# A nanobody against a Butyricicoccus glyoxalase-like protein

The starting design was a nanobody (VHH) seated against a helix and neighboring loops of its target, a glyoxalase-like domain-containing protein from Butyricicoccus sp. All structures here, and every gain, loss or lack of change, were computed rather than measured.

Target sequence: MTLSNIIALQTLESWQGFISKPADAILLGHNAAEIYFEEDDLDRFLVRLAAWPDIRYVHPLKKHRWGQRVVRFYDPDGHIIEVGENITTVVRRFLAGGMTVAQAAKRMDVPEAFIRSHREDAL

Starting design: QVQLVESGGGLVRTGGSLRLSCAASGSISSKLPMKWYRQAPGLQREWIATILLDLENLYASSVEGRFTGSRENEETVYLYLNNLEPEDTAVYYCEVRNVYTADPYWGQGTQVTVSS

Here is the predicted structure of the unmutated complex.
Amino acid sequence: MTLSNIIALQTLESWQGFISKPADAILLGHNAAEIYFEEDDLDRFLVRLAAWPDIRYVHPLKKHRWGQRVVRFYDPDGHIIEVGENITTVVRRFLAGGMTVAQAAKRMDVPEAFIRSHREDAL
Amino acid sequence: QVQLVESGGGLVRTGGSLRLSCAASGSISSKLPMKWYRQAPGLQREWIATILLDLENLYASSVEGRFTGSRENEETVYLYLNNLEPEDTAVYYCEVRNVYTADPYWGQGTQVTVSS
């Protein structure tokens, strides 16, 4: 099952060769980009994330204004990784909490069709 | 407020064994990973183990096969140190992290000294 674009990992040495750049021209920890994933059970992910040795957070758990909880951290090479709740989970949480489709659409700043499509996609 | 207290350190001979314990007090979720670090004189603090409730524990390669962790209950973990060598001499610390705020909490450490 593919959840994202195809991503390849390289050693610093092999990467220098592939792009014909010296090591000091390869900038890690620049904060200019991220790789985004969604997680069905974010609370469990947070526990597993904390289990990693010497984890470096970009920021701890925070909530986007549309109600999605997210965390960002650095991988071992200083790349930013974002992991957020599956957006369908967020939609269903608003509806299960008593919001109508119209209320959830306004809360998330999306069309009602977006809410309806995510209400049904997990089935 | 979380407080961690390590205990069980001491002086042992090469080849000996010790059991360290880490006891947490305060509001701690029982599912949080509890980690062991050590710091030898003049060196940086080194991660050595992560003790998980319902998952396989993680170990640094330097101690794998010799050190074994276990969870006693929601607030207490052990680290069994076997086949100790002089290079294992260090202050051993436990750490837990609030997974929502990322705030770390450290114990004061327990000294392990391995003599020839």

Numbering is sequential along each chain, not by an antibody scheme. The binder's Pro33 and Lys35 in CDR1 and Thr50 in CDR2 gathered around target Ala51 at the helix end. Framework residues Tyr37 and Trp47 met target Asp54 and Pro53, respectively, while CDR3 lay across target Leu46, Ile55, Tyr57, Pro60 and Leu61. Each round made replacements in the working design, the best binder up to that point.

## The helix face and adjoining loops

Round 1 combined P33F and Y100V. Pro33 had rested on target Val47, Ala50 and Ala51, and Tyr100 on target Leu46 and Leu61, sharing a backbone hydrogen bond with the latter. The variant ranked far worse and could not be placed reliably. Crowding at the helix or loss of the tyrosine's packing may have been responsible.

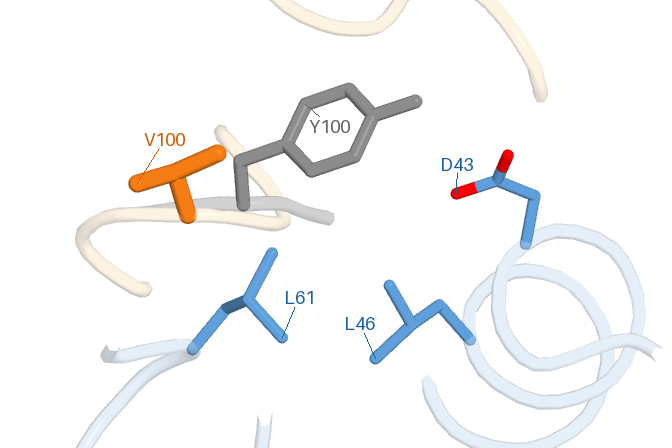
Y100V beside target Asp43, Leu46 and Leu61, with the old side chain gray, the new one orange and target residues blue. Throughout, dashed lines are the polar contacts of just the one model drawn; the text follows the consensus of the predictions, so the two can differ.

In round 2, K31R changed a lysine that grazed target Val47, and V99K a valine lying against target Leu46. Computed binding went down sharply, leaving no dependable pose. A plausible cause was the cost of burying lysine's charge on a nonpolar patch.

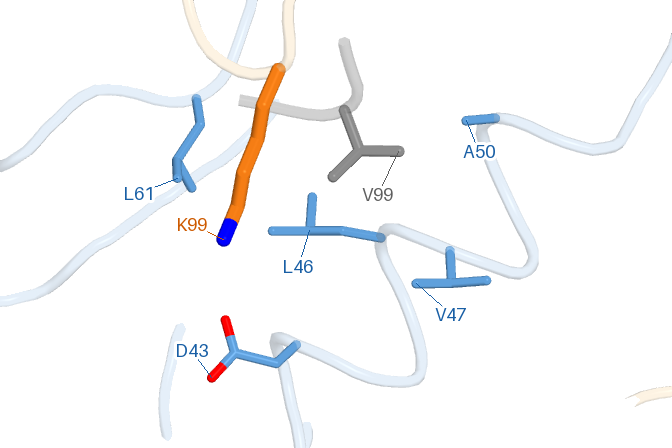
V99K near target Leu46, Val47 and Ala50.

Round 3 paired P33Q, at the proline on the target helix, with L58I, at a leucine just reaching target Ala51. The modelled interface deteriorated severely, and its geometry became uncertain. Polar glutamine may have suited the helix's small hydrophobic side chains poorly, though its effect was not isolated.

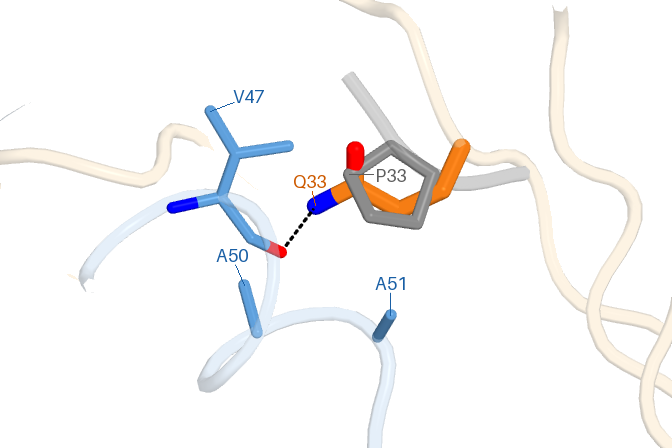
P33Q facing target Val47, Ala50 and Ala51.

Round 4 brought K35E, R97K and T101R. Lys35 had touched target Ala51 and hydrogen-bonded to the backbone of Ala50 and Trp52. Arg97 had leaned on target Ile55 and Tyr57, and Thr101 had skimmed target Pro60. The modelled interaction got much weaker, with no trustworthy placement. Backbone carbonyls at a helix end welcome a positive hydrogen-bond donor, so glutamate was a likely mismatch.

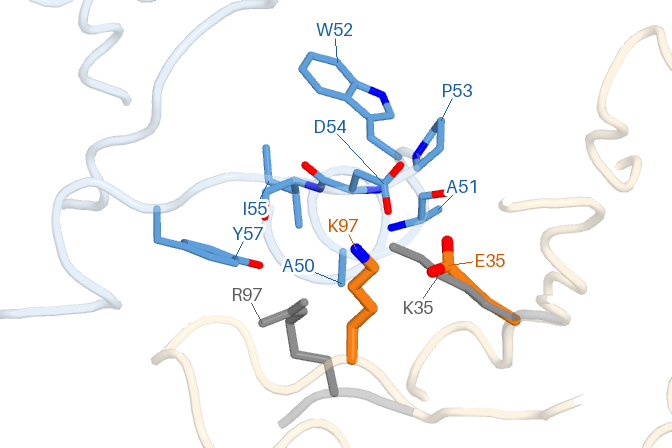
K35E and R97K near target Ala50, Trp52, Ile55 and Tyr57, with the variant laid onto the earlier pose.

Round 5 made Y100L, at the tyrosine on target Leu46 and Leu61, and P104S, at a proline without lasting contact. This pair ranked worse, so the starting sequence remained the working design. Leu100 only brushed target Pro60 and Leu61, and its backbone bond was gone. That loss probably outweighed new contacts from binder Leu58 to target Ala51 and from binder Arg97 to the backbone of target Ile55.

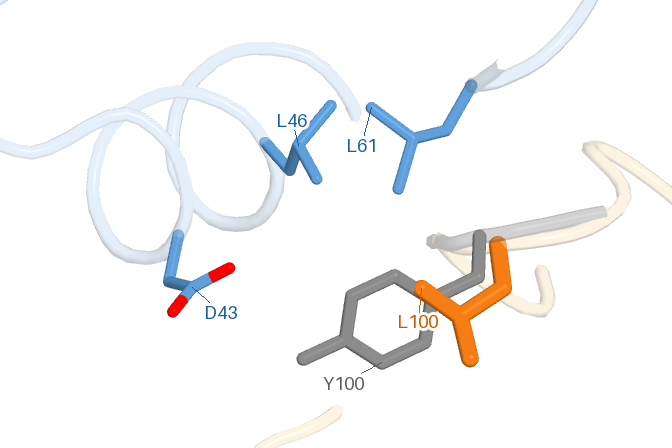
Y100L beside target Asp43, Leu46 and Leu61.

## The helix arginines and the CDR3 patch

Round 6 introduced K31L and L55F, where the old residues had lightly touched target Val47 and Arg48, respectively. Computed binding went up, and both replacements were carried forward. Phe55 lay against target Arg44 and Arg48, Leu31 made no steady contact, and binder Tyr100 gained a hydrogen bond to target Asp43. Aromatic rings pair well with arginine's flat, charged group, making Phe55 the likelier contributor.

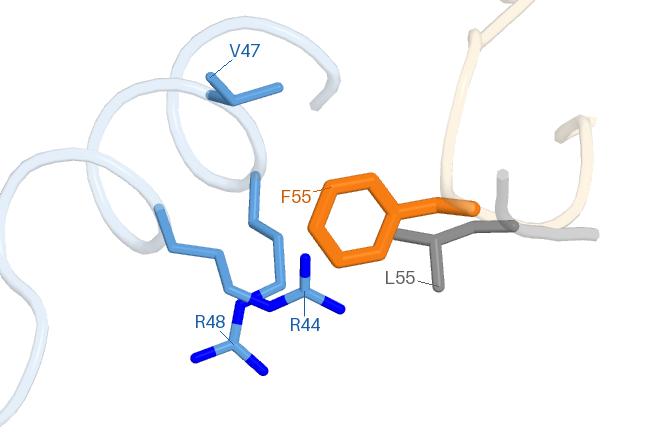
L55F near target Arg44, Val47 and Arg48.

Round 7 tried R97F and V99F. Arg97 had by then only marginal contact with target Ile55 and Tyr57, while Val99 sat on target Leu46 and Ala50. The modelled interaction weakened. Both rings reached target Tyr57, and Phe99 also covered Leu46, Ala50 and Leu61, taking over the backbone bond to Leu61. Binder Tyr100 lost that bond, its bond to target Asp43 and its packing on Leu46, suggesting that the added bulk displaced a more useful residue.

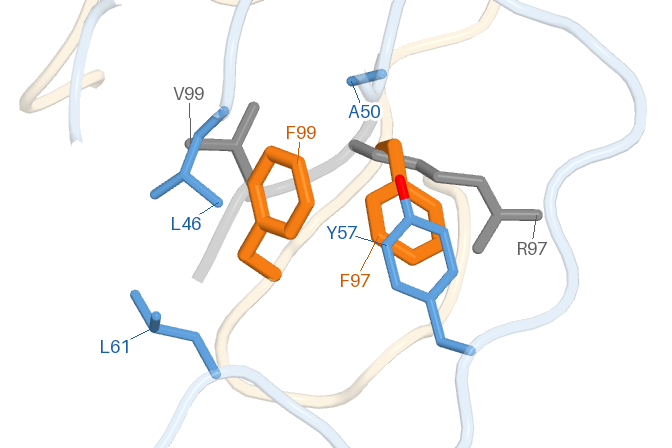
V99F and R97F near target Leu46, Ala50, Tyr57 and Leu61, with the old binder laid onto the new pose.

Round 8 altered CDR2 with L52I, D54S and F55Y. Leu52 had contacted target Ala51, binder Asp54 had grazed target Arg44, and Phe55 had covered both arginines. The result ranked below the working design. Ile52 and Tyr55 kept the packing, Tyr55 added a hydrogen bond to target Arg44, and Ser54 had no regular partner. These contacts did not explain the decline.

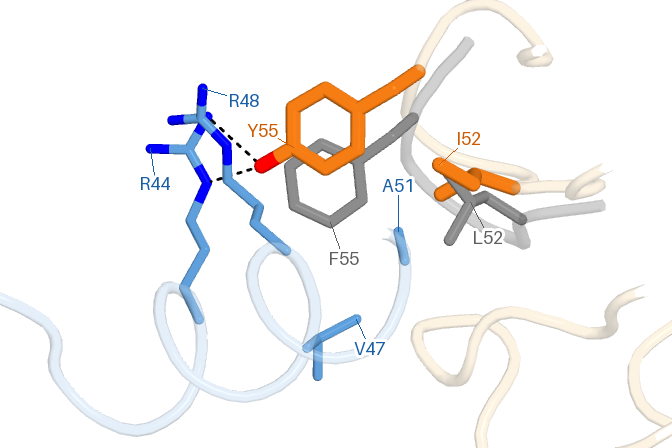
F55Y and L52I along target Arg44, Arg48 and Ala51.

L52V, F55W and T101I followed in round 9, changing the residues on target Ala51, on the arginines and at the edge of target Pro60, respectively. Computed binding fell steeply, and no clear pose emerged. Tryptophan may have been too large, or valine too short, to preserve CDR2's fit.

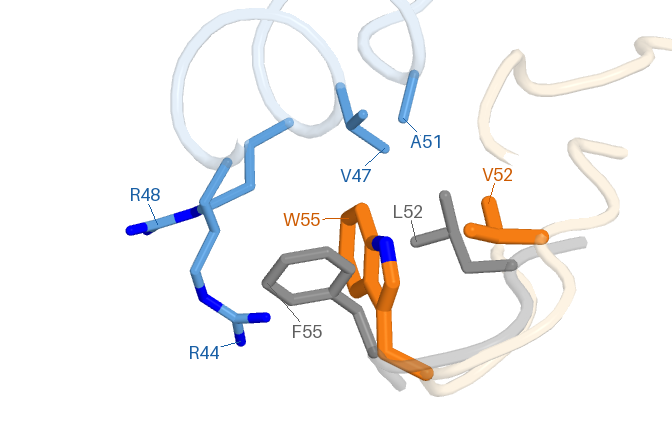
F55W and L52V along target Arg44, Arg48 and Ala51.

In round 10, F55K removed the ring on the target arginines, and Y100V the ring by target Asp43, Leu46 and Leu61. The modelled interface deteriorated greatly. Lys55 put positive charge close to target Arg44 and Arg48, and binder Leu52 lost its contact with target Ala51. Val100 kept only the packing and backbone bond with target Leu61. Repulsion and reduced coverage probably both contributed.

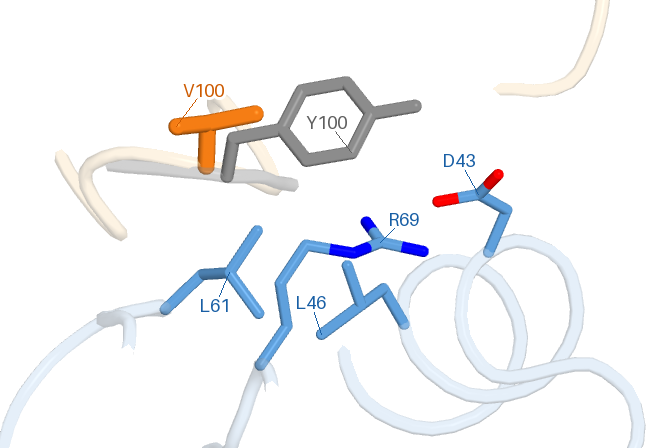
Y100V among target Asp43, Leu46, Leu61 and Arg69.

## The helix alanines and the interface rim

Round 11 joined T50F with R97E. Thr50 had nestled against target Ala51 and hydrogen-bonded to its backbone, whereas Arg97 scarcely reached target Ile55 and Tyr57. The pair ranked far worse and gave no credible pose. Phenylalanine's side chain could not supply threonine's hydrogen bond and may not have fitted.

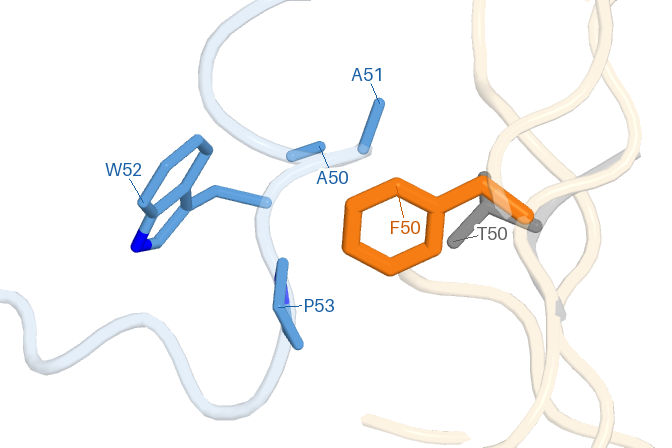
T50F near target Ala51, Trp52 and Pro53, with the variant laid onto the earlier pose.

Round 12 made P33V and A102L. In the working design, Pro33 touched target Ala50 and Ala51, and Ala102 touched target Tyr57. The modelled interaction got stronger, and both replacements were kept. Val33 settled on target Val47 and Ala50, Leu102 spanned target Tyr57 and Pro60, and binder Leu31 and Tyr100 gained packing against target Asp43. Modest hydrophobic side chains seemed to fill the available space, although neither replacement could be credited alone.

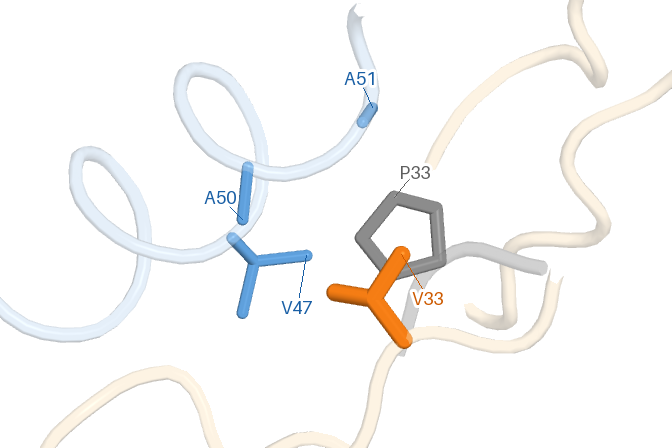
P33V facing target Val47, Ala50 and Ala51.

Round 13 combined S29N, at a serine with no stable contact, and Y100I, at the tyrosine engaging target Asp43, Leu46 and Leu61. Computed binding went down. Asn29 stayed unengaged, and Ile100 retained only the packing and backbone bond with target Leu61. Binder Leu32 picked up target Val47, but Val99 lost it and Leu31 left target Asp43. As with valine and leucine at position 100, the missing ring and hydroxyl offered a likely explanation.

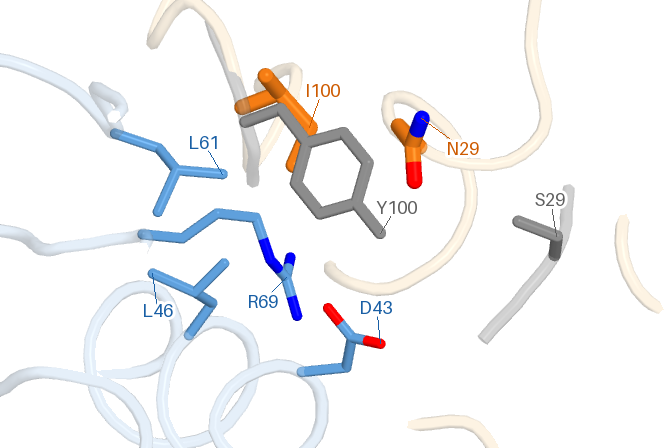
Y100I and S29N, shown with target Asp43, Leu46 and Leu61.

Round 14 introduced L32Y, D103E and P104S, all at positions lacking persistent target contact. The modelled interface improved, and this variant became the working design. None of the new residues held a steady contact either, though binder Val99 gained packing on target Ala50. An indirect effect on loop shape was possible, but the contacts left the cause unclear.

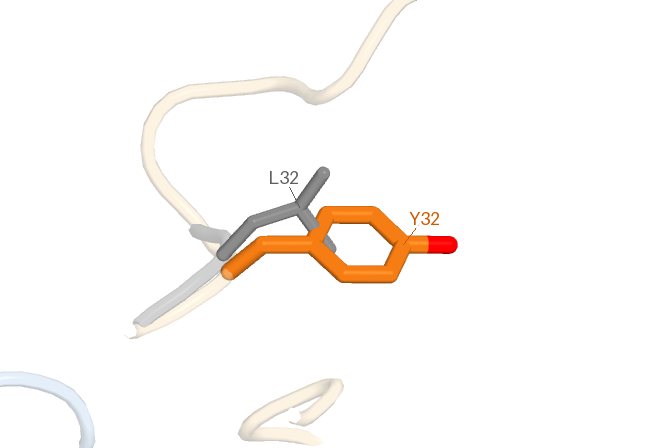
L32Y, with no target residue close enough to be drawn.

Round 15 tested L58W, V99Y and T101M. Leu58 had lain against target Ala51 and Trp52, Val99 against target Leu46, Val47 and Ala50, and Thr101 at the fringe of target Pro60. The variant ranked far lower, with no reliable placement. Larger side chains may have overfilled snug sites, echoing the earlier ring at position 99.

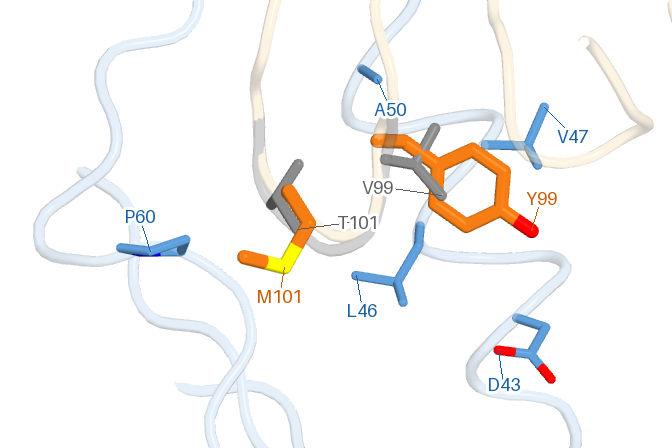
V99Y and T101M near target Leu46, Val47, Ala50 and Pro60.

Round 16 made L31S and L52F, replacing leucines that touched target Asp43 and Ala51, respectively. The modelled interaction got weaker, and neither replacement was kept. Phe52 reached target Val47 as well as Ala51, while Ser31 made no lasting contact. Lost packing at position 31 or an awkward fit of the ring could have accounted for this.

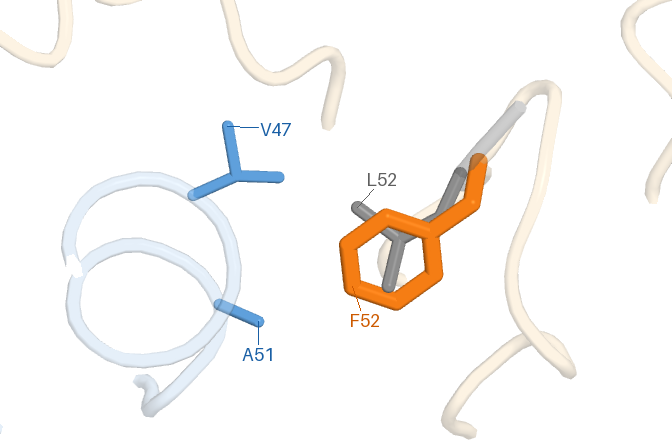
L52F beside target Val47 and Ala51.

## The interface as a whole

The best design came from round 14 and carried K31L, L32Y, P33V, L55F, A102L, D103E and P104S. It ranked far better than the start, and its interface was predicted with confidence.

Final design: QVQLVESGGGLVRTGGSLRLSCAASGSISSLYVMKWYRQAPGLQREWIATILLDFENLYASSVEGRFTGSRENEETVYLYLNNLEPEDTAVYYCEVRNVYTLESYWGQGTQVTVSS

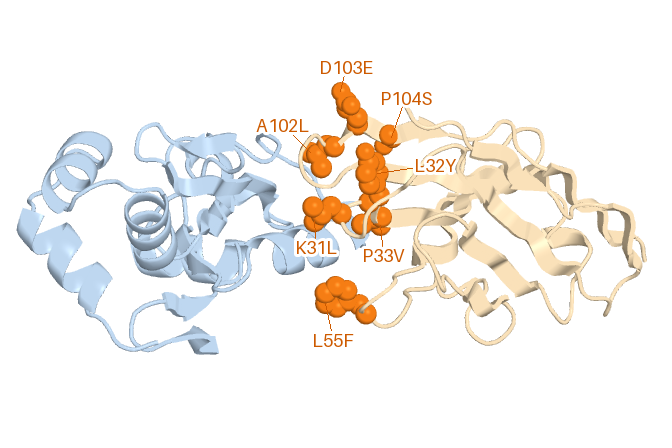
The final complex, with the target pale blue, the binder pale orange and side chains that differ from the start as orange spheres.

Because replacements always came in groups, preferences at single positions remained inferences. Along the target helix, the predictions favored aliphatic binder residues: valines at 33 and 99 against Val47 and Ala50, leucines at 52 and 58 against Ala51, and leucine at 31 against Asp43. They also favored keeping binder Lys35 and Thr50 as hydrogen-bond donors to the helix end, with phenylalanine at 55 against target Arg44 and Arg48. Binder Trp47, never varied, covered target Pro53.

In CDR3, the predictions favored tyrosine at 100, bridging target Asp43, Leu46 and Leu61, and leucine at 102 over target Tyr57 and Pro60. They disfavored designs with aliphatic residues at 100, large rings at 33, 50, 52, 58 or 99, glutamine at 33, positive charge at 55 or 99, or negative charge at 35.